Substitutions in a minibinder for a Parabasalia trafficking protein particle complex subunit

Target sequence: MPVYNVMICNSSGGLIFSWSYNKDAPLLDSNEVIIIGSTLHSLHAISVAISPTPKSSGFTELECTTWKVSVLQTITGLKFMVFTDTGFVKSQELLKEIYGVYADYVLKNPFYHLDMPIANSCQKFVTEVASVVDKYGA

Starting binder sequence: SSMSLEEILKILEDTIEVFEILEKELKKALEAMGGSDPELQRMLEQVQKYLEKKRKEKAEVEKAIAQ

Structure prediction before any mutation:
């Protein structure tokens, strides 16, 4: 499975969603995922703020030897992140699909507020994210 | 389903690599902000603490492999 984890951080840097492909043998423990996500969120924001050009999308990807994390920032300030194999080439397509699921199942929920954790109020989102990730498995 | 010590070592090495990149980028961001941003300083300290923890774990795994 080339996709290991999906994370969503709100505009304040808080973690509102985390999904792991293999809960029994995770690539990273939950604290590591939180620290990486929080740090990438802040580095992305600062990178964009201090960029000499508006073309900079900030920190969109961070890669170690065997895996990488890719970032999509929405216009509302959310950060969508996927952790994948380094050779995975469809990270931005996957992120856009996950954003589409978020828009359909979370944003359209009249009881959801932007900074709330997602999983407690929208189990359908969790199921649909897993389904989207499965399409990219191979 | 159990990981070997060598597989654990590889995961630790990759984790340390990522956190070292984060440390570098946080230091660059702090410098760009004039070296005195409390939020960035807190984040840098958090990353540095986690690196220390991971380096200790790596050393223990290396010791176990050598035996």
């Amino acid at each position: 499975m080339p996709v290991y984890n999906v994370m969503i951080c709100n505009s304040s840097g808080g973690l509102i969603f985390s999904w792991s492909y293999n809960k029994d043998a995770p690539l990273l423990d939950s604290n590591e995922v939180i620290i990486i996500g929080s740090t990438l969120h802040s580095l992305h924001a600062i990178s964009v703020a201090i960029s000499p050009t508006p073309k900079s999308s900030g920190f969109t990807e961070l890669e170690c030897t065997t895996w990488k994390v890719s970032v999509l920032q929405t216009i509302t300030g959310l950060k969508f992140m996927v952790f994948t194999d380094t050779g995975f080439v469809k990270s931005q397509e996957l992120l856009k699909e996950i954003y589409g699921v978020y828009a359909d199942y979370v944003l359209k929920n009249p009881f959801y507020h932007l900074d709330m954790p997602i999983a407690n109020s929208c189990q359908k989102f969790v199921t649909e994210v897993a389904s989207v990730v499965d399409k990219y498995g191979a | 389903s159990s990981m070997s010590l060598e597989e654990i070592l590889k995961i630790l090495e990759d984790t340390i690599e990522v956190f070292e990149i984060l440390e570098k980028e946080l230091k660059k961001a702090l410098e760009a902000m004039g070296g005195s941003d409390p939020e960035l300083q807190r984040m840098l300290e958090q990353v540095q603490k986690y690196l220390e923890k991971k380096r200790k774990e790596k050393a223990e795994v290396e010791k176990a492999i050598a035996q």

All structures and binding outcomes here come from computed models of the complex, not from measurements.

Problem. In the starting binder, our first parent, Glu17 lies against target Cys64 and Thr65 and hydrogen bonds to Thr65, including its backbone. Would changing glutamate 17 to leucine make the binder hold the target less well?

Solution. Yes, weaker binding is predicted, and the mutant cannot be placed reliably on the target. Leucine's side chain cannot hydrogen bond, which probably explains the loss.

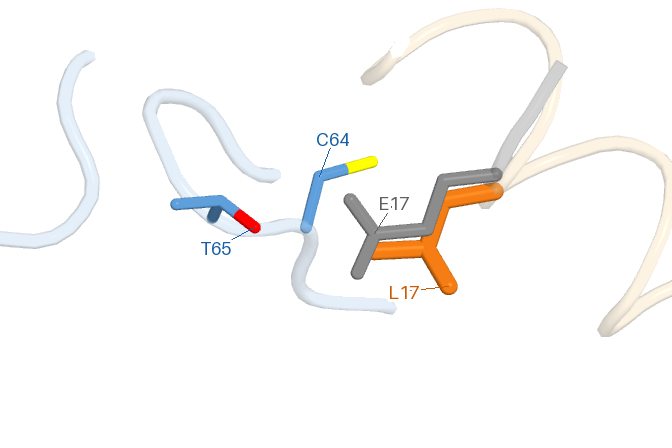
Glutamate 17 to leucine beside target Cys64 and Thr65, with the old side chain gray, the new one orange and target residues blue. The close-ups each come from a single predicted structure, whose polar contacts are dashed; the discussion ignores those that don't recur across predictions.

Problem. Binder Lys54, on the second helix, forms a salt bridge with target Glu32. Say whether lysine 54 to arginine hurts or helps binding.

Solution. Neither, in the prediction, so the parent stays. Arginine bridges to both target Asp29 and Glu32, but binder Tyr50 loses its hydrogen bond to Glu32. The gains and losses may cancel.

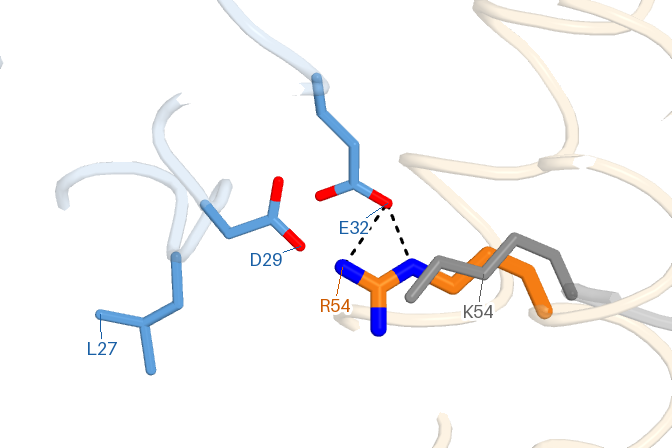
Lysine 54 to arginine, with target Leu27, Asp29 and Glu32.

Problem. A mutant combines glutamate 17 to lysine, alanine 32 to threonine and glutamine 46 to asparagine. The old residues respectively bond to target Thr65, graze Ile50 and rest on Ile35. Would this mutant improve on the parent?

Solution. No, it is a predicted setback, with no dependable binding arrangement. Losing the glutamate's hydrogen bonds is a plausible cause, but the three effects cannot be separated.

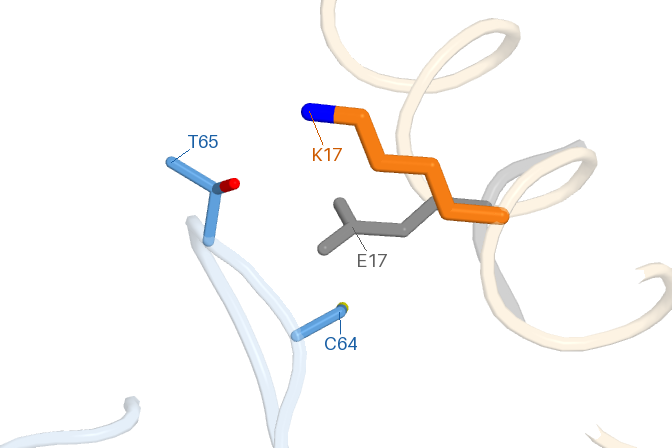
Glutamate 17 to lysine, with target Cys64 and Thr65.

Problem. Might glutamate 17 to valine alone, at the contact with target Cys64 and Thr65, be expected to bind more poorly?

Solution. Yes, poorer binding is expected, and the model settles on no clear complex. Short and nonpolar, valine presumably cannot replace the bonds to target Thr65.

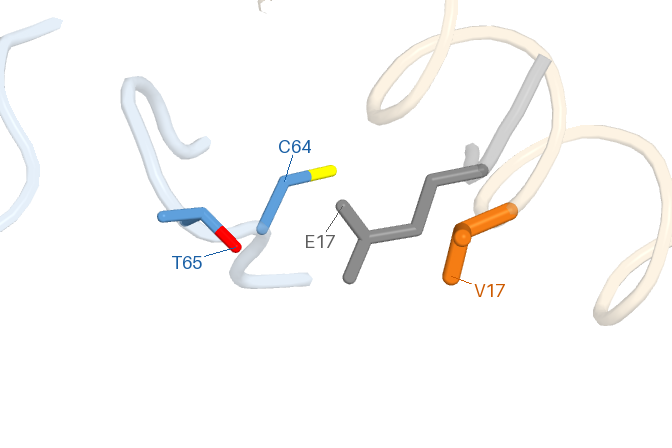
Glutamate 17 to valine, with target Cys64 and Thr65.

Problem. Now glutamate 17 to valine comes with alanine 29 to isoleucine and leucine 40 to phenylalanine. Binder Ala29 grazes target Leu43 and Ile46, and binder Leu40 rests on that same Ile46. Would this mutant bind less well than the parent?

Solution. Yes, less well by prediction, and its placement is uncertain. Valine is unfavorable by itself, so we learn only that the two larger side chains do not rescue it.

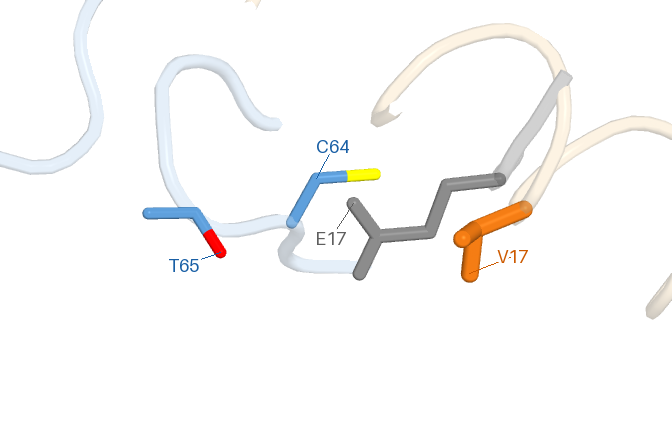
Glutamate 17 to valine in the triple mutant, with target Cys64 and Thr65.

Problem. Binder Leu22, on the first helix, nestles against target Ile36, Thr39 and Leu62. Does leucine 22 to glutamate hurt or help?

Solution. It hurts predicted binding, and no convincing complex emerges. Burying a carboxylate among largely nonpolar neighbors probably costs it water without supplying a countercharge.

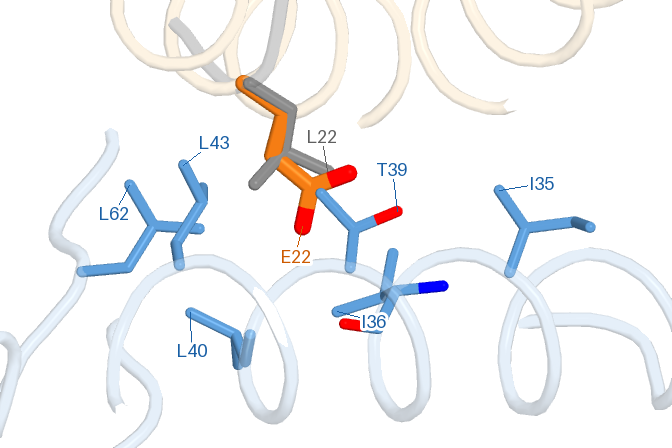
Leucine 22 to glutamate, with target Ile35, Ile36, Thr39, Leu40, Leu43 and Leu62.

Problem. Would swapping the parent for a glutamate 17 to methionine mutant, again altering the contact with target Cys64 and Thr65, be an improvement?

Solution. No, the model indicates a setback and cannot position the binder with confidence. Methionine offers length and flexibility, so the missing feature seems to be the carboxylate, which every replacement tried here lacks.

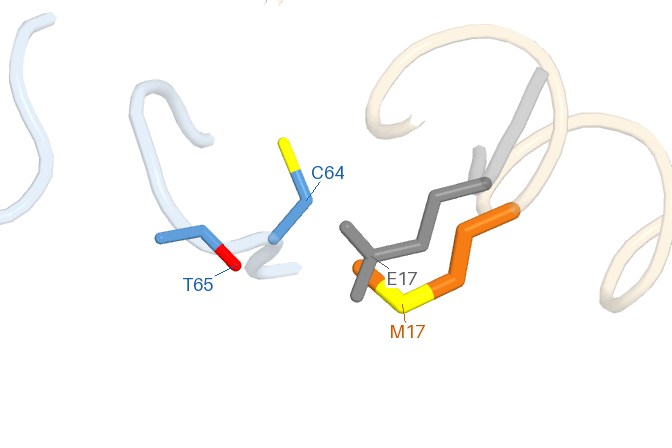
Glutamate 17 to methionine, with target Cys64 and Thr65.

Problem. Binder Ile21 leans on Leu62, in a target strand. Might isoleucine 21 to tyrosine be expected to weaken binding?

Solution. Yes, weaker binding is expected. With no trustworthy model of the complex the cause is unclear, though the ring may be too bulky here.

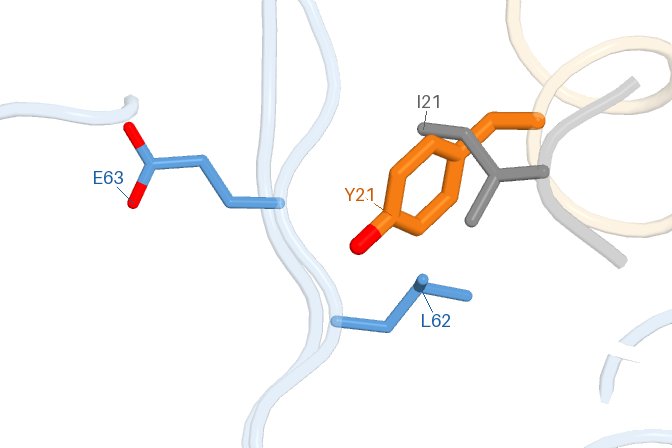
Isoleucine 21 to tyrosine, with target Leu62 and Glu63.

Problem. A mutant carries aspartate 14 to phenylalanine, valine 18 to isoleucine and isoleucine 21 to leucine. On the target, the aspartate touches Cys64 and hydrogen bonds to Thr66, the valine meets Ile36, Leu62, Cys64 and Trp67, and the isoleucine meets Leu62. Would it bind less well than the parent?

Solution. No, it is predicted to bind better and becomes the parent. Binder Phe14 lies against target Tyr4, Pro26 and Trp67, Ile18 against target Leu28, Ile36 and Trp67, and Leu21 against target Trp67. Binder Glu17 gains a hydrogen bond to that tryptophan too. Enclosing it with nonpolar side chains probably helps, though no single substitution can be credited.

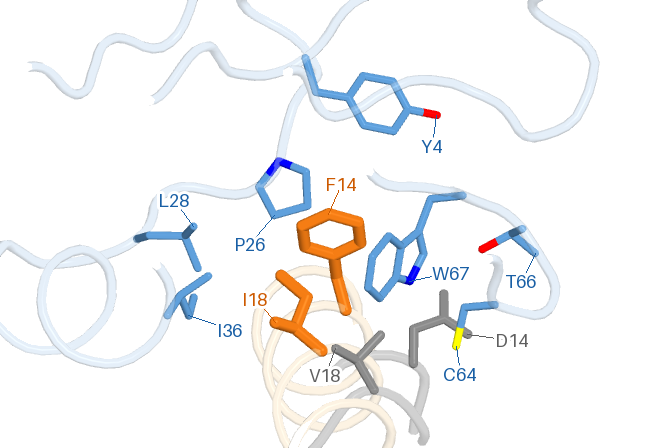
Valine 18 to isoleucine and aspartate 14 to phenylalanine, with target Tyr4, Pro26, Leu28, Ile36, Cys64, Thr66 and Trp67.

Problem. Binder Phe19 covers Glu32, Ile35 and Ile36 on a target helix. Say whether phenylalanine 19 to aspartate hurts or helps.

Solution. Neither: predicted binding is similar, and the parent is kept. The aspartate sits near the like charge of target Glu32, but binder Lys53 gains a salt bridge to target Asp29 and binder Ile18 reaches target Phe83. These adjustments may offset the repulsion and the lost ring.

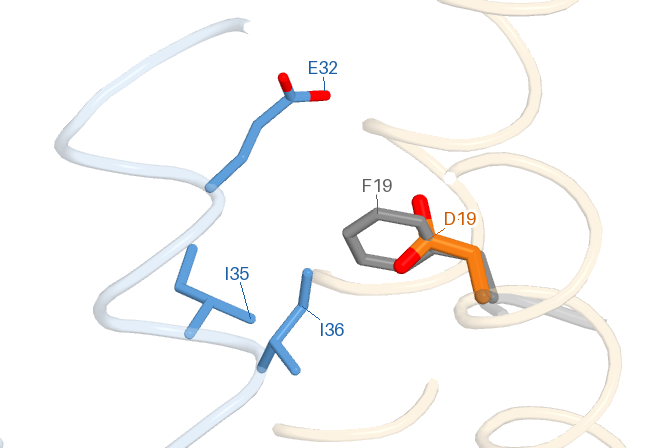
Phenylalanine 19 to aspartate, with target Glu32, Ile35 and Ile36.

Problem. In this parent, binder Leu22 contacts target Ile36, Thr39 and Leu40. Would leucine 22 to histidine give a better binder?

Solution. No, it is a large predicted setback, leaving no credible bound arrangement. A polar ring seems to suit this greasy patch poorly, as the charged glutamate did.

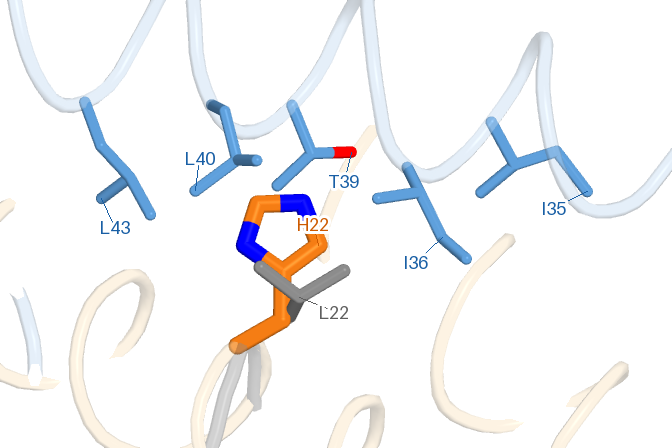
Leucine 22 to histidine, overlaid on the parent's pose, with target Ile35, Ile36, Thr39, Leu40 and Leu43.

Problem. Binder Leu26 presses on target Thr39 and Leu43. Might leucine 26 to alanine be expected to bind more poorly?

Solution. No; it should bind better, according to the model, and becomes the parent. Alanine only brushes target Leu43. Binder Ile18 trades target Leu28 for Phe83, and binder Phe19 leaves target Ile35. Removing bulk may let the helix settle more comfortably, although the contacts alone do not explain the gain.

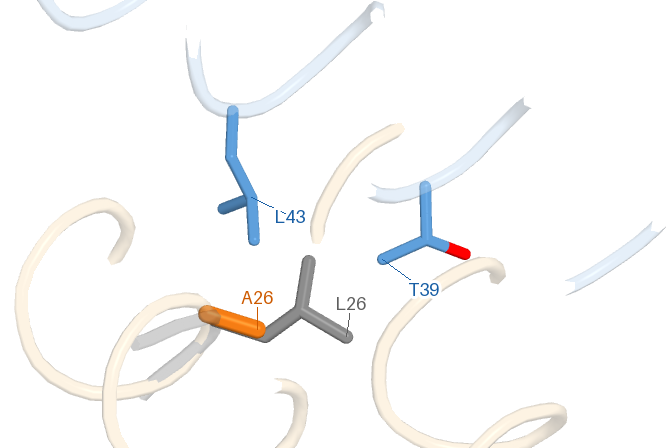
Leucine 26 to alanine, with target Thr39 and Leu43.

Problem. Binder Lys53 now makes salt bridges with target Asp29 and Glu32. Would lysine 53 to arginine bind less well?

Solution. Yes, the prediction is weaker. Arginine keeps the charge but finds no stable target contact, and binder Lys54 stops packing against target Glu32. Lysine's geometry apparently suits this acidic pair better from position 53.

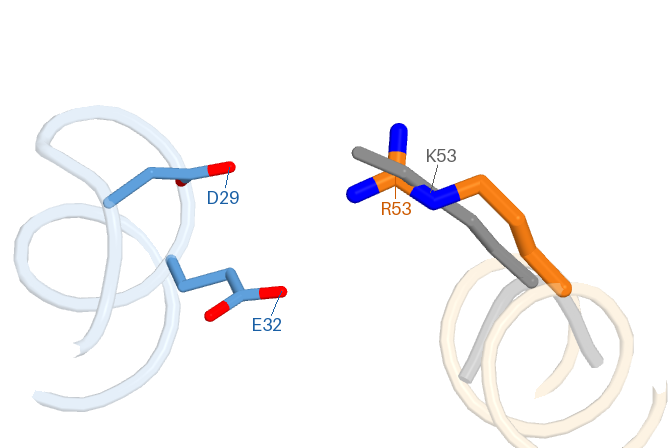
Lysine 53 to arginine, with target Asp29 and Glu32.

Problem. Binder Gln46, on the second helix, rests on target Ile35. Does glutamine 46 to tyrosine hurt or help?

Solution. It hurts predicted binding greatly. Tyrosine makes no lasting target contact, and across the interface binder Ile11 leaves target Leu27 while binder Ile18 leaves target Phe83. The ring may fit badly enough to shift the whole binder.

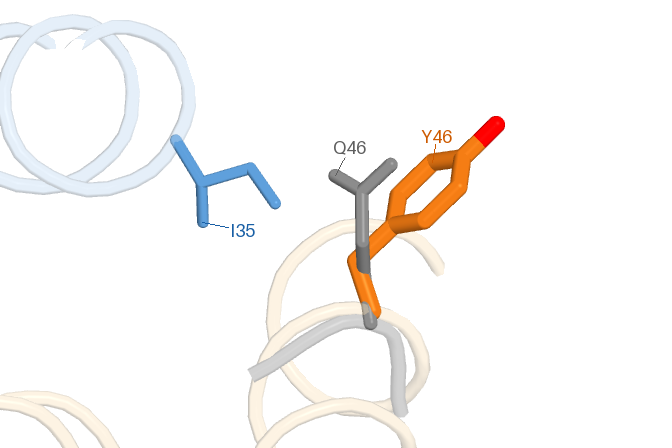
Glutamine 46 to tyrosine, with target Ile35.

Problem. Binder Met3, in the opening loop, touches Leu27 in a target loop. Would methionine 3 to glutamine improve on the parent?

Solution. No, a setback is predicted. Glutamine has no consistent target contact, and binder Thr15 comes away from target Leu28. A polar amide is probably a poorer partner for a leucine than methionine is.

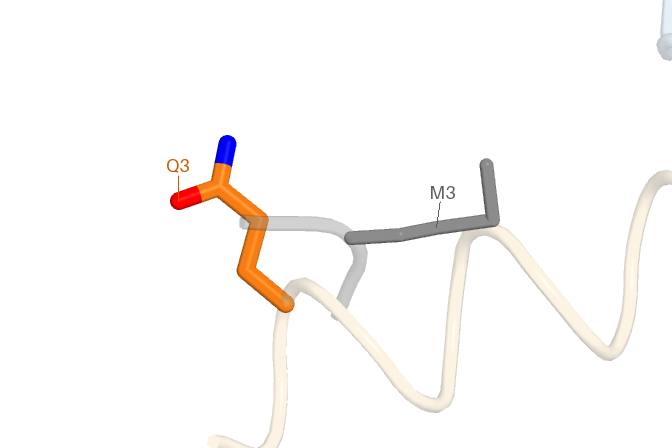
Methionine 3 to glutamine, with the parent overlaid on the mutant's pose and no target residue near enough to draw.

Problem. A mutant combines phenylalanine 14 to histidine, leucine 40 to alanine and methionine 43 to phenylalanine. On the target, the old residues respectively touch Tyr4, Pro26 and Trp67; Ile46; and Thr39, Ser42 and Leu43. Might poorer binding be expected?

Solution. Yes, much poorer binding is expected. Binder His14 touches target Pro26 and Leu28 but neither aromatic residue, and binder Ala40 loses contact. Binder Phe43 keeps the methionine's partners and adds target Ile46. The lost aromatic packing may matter, but no substitution is tested alone.

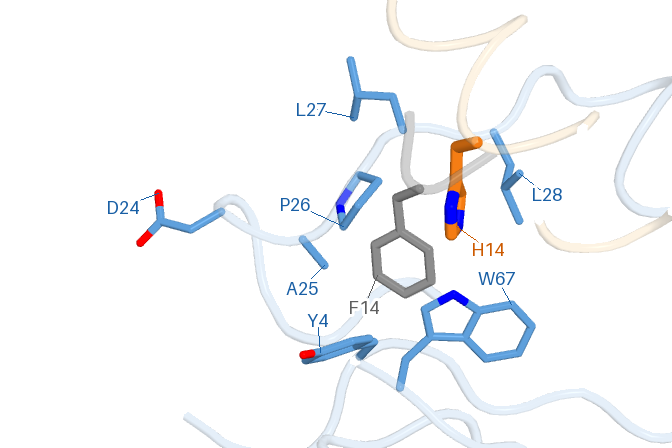
Phenylalanine 14 to histidine, with target Tyr4, the Asp24 to Leu28 loop and Trp67.

Problem. Binder Leu22 still sits against target Ile36, Thr39 and Leu40. Would leucine 22 to valine bind less well?

Solution. Yes, far less well in the prediction, which yields no reliable complex. Being nonpolar appears insufficient: valine is shorter, and its branching near the backbone also suits a helix less.

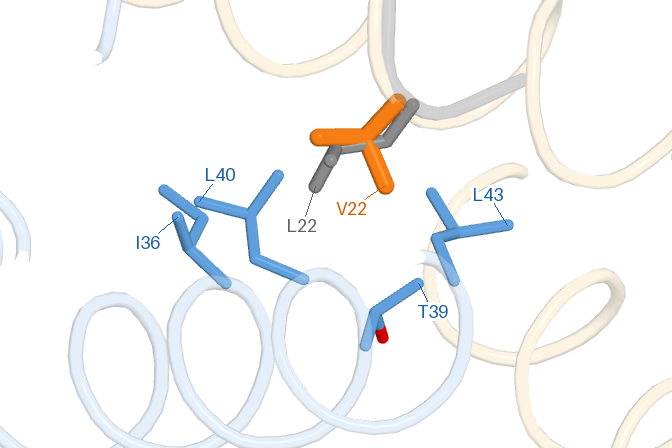
Leucine 22 to valine, with target Ile36, Thr39, Leu40 and Leu43.

Problem. Say whether leucine 22 to tryptophan, facing the same three target residues, hurts or helps.

Solution. It hurts predicted binding badly, and the binder's position is again unresolved. Tryptophan is probably too large. Together, the substitutions here suggest that the site needs both leucine's shape and its nonpolar character.

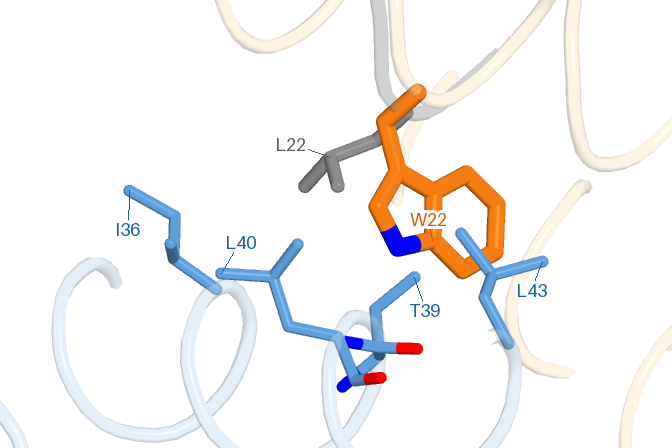
Leucine 22 to tryptophan, overlaid on the parent's pose, with target Ile36, Thr39, Leu40 and Leu43.

Problem. Binder Ile11, early in the first helix, lies on target Pro26 and Leu27. Would swapping the parent for an isoleucine 11 to lysine mutant be an improvement?

Solution. Yes, a large predicted improvement, and it is kept. Lysine still touches target Leu27 and hydrogen bonds to the backbone of target Lys23 and Ala25. Binder Leu12 now meets target Leu27, and binder Thr15 bonds to that residue's backbone. Lysine likely suits this loop because its hydrocarbon stem packs while its amine reaches exposed carbonyls.

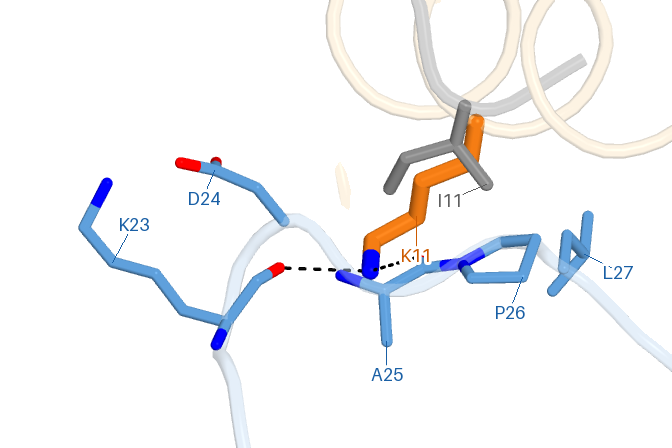
Isoleucine 11 to lysine, with target Lys23, Asp24, Ala25, Pro26 and Leu27.

This mutant is the best design overall, with a confidently modelled interface and far better predicted binding than the start. It carries Lys11, Phe14, Ile18, Leu21 and Ala26.

Final binder sequence: SSMSLEEILKKLEFTIEIFELLEKEAKKALEAMGGSDPELQRMLEQVQKYLEKKRKEKAEVEKAIAQ

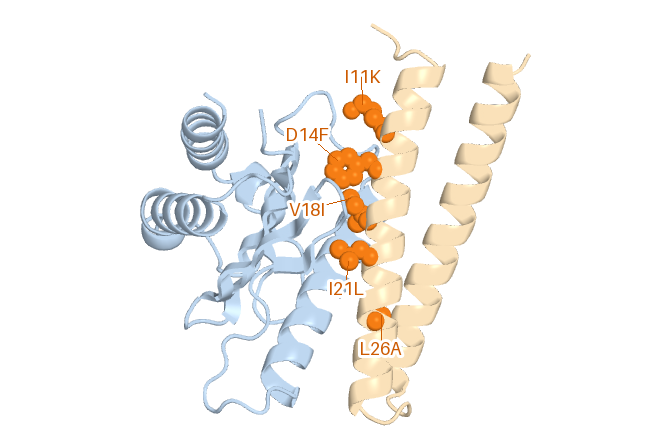
The final complex, with the target pale blue, the binder pale orange and side chains that differ from the start as orange spheres.

The predictions favor a nonpolar core on the binder's first helix. Phe14, Ile18 and Leu21, introduced together, surround target Trp67, while Leu22 fits against target Ile36, Thr39 and Leu40. Position 26 does better with alanine than leucine, and position 19 tolerates losing its ring.

Around that core, the models favor specific polar partners: binder Lys11 for the backbone of the target's Lys23 to Ala25 loop, Glu17 for hydrogen bonding, finally to target Trp67, and Lys53 and Lys54 for target Asp29 and Glu32. Arginine is tolerated at 54 but not at 53. They disfavor nonpolar replacements for Glu17, tested only in the starting binder, as well as glutamine at 3, tyrosine at 21 or 46, and every replacement tried for Leu22, whether charged, polar, smaller or larger.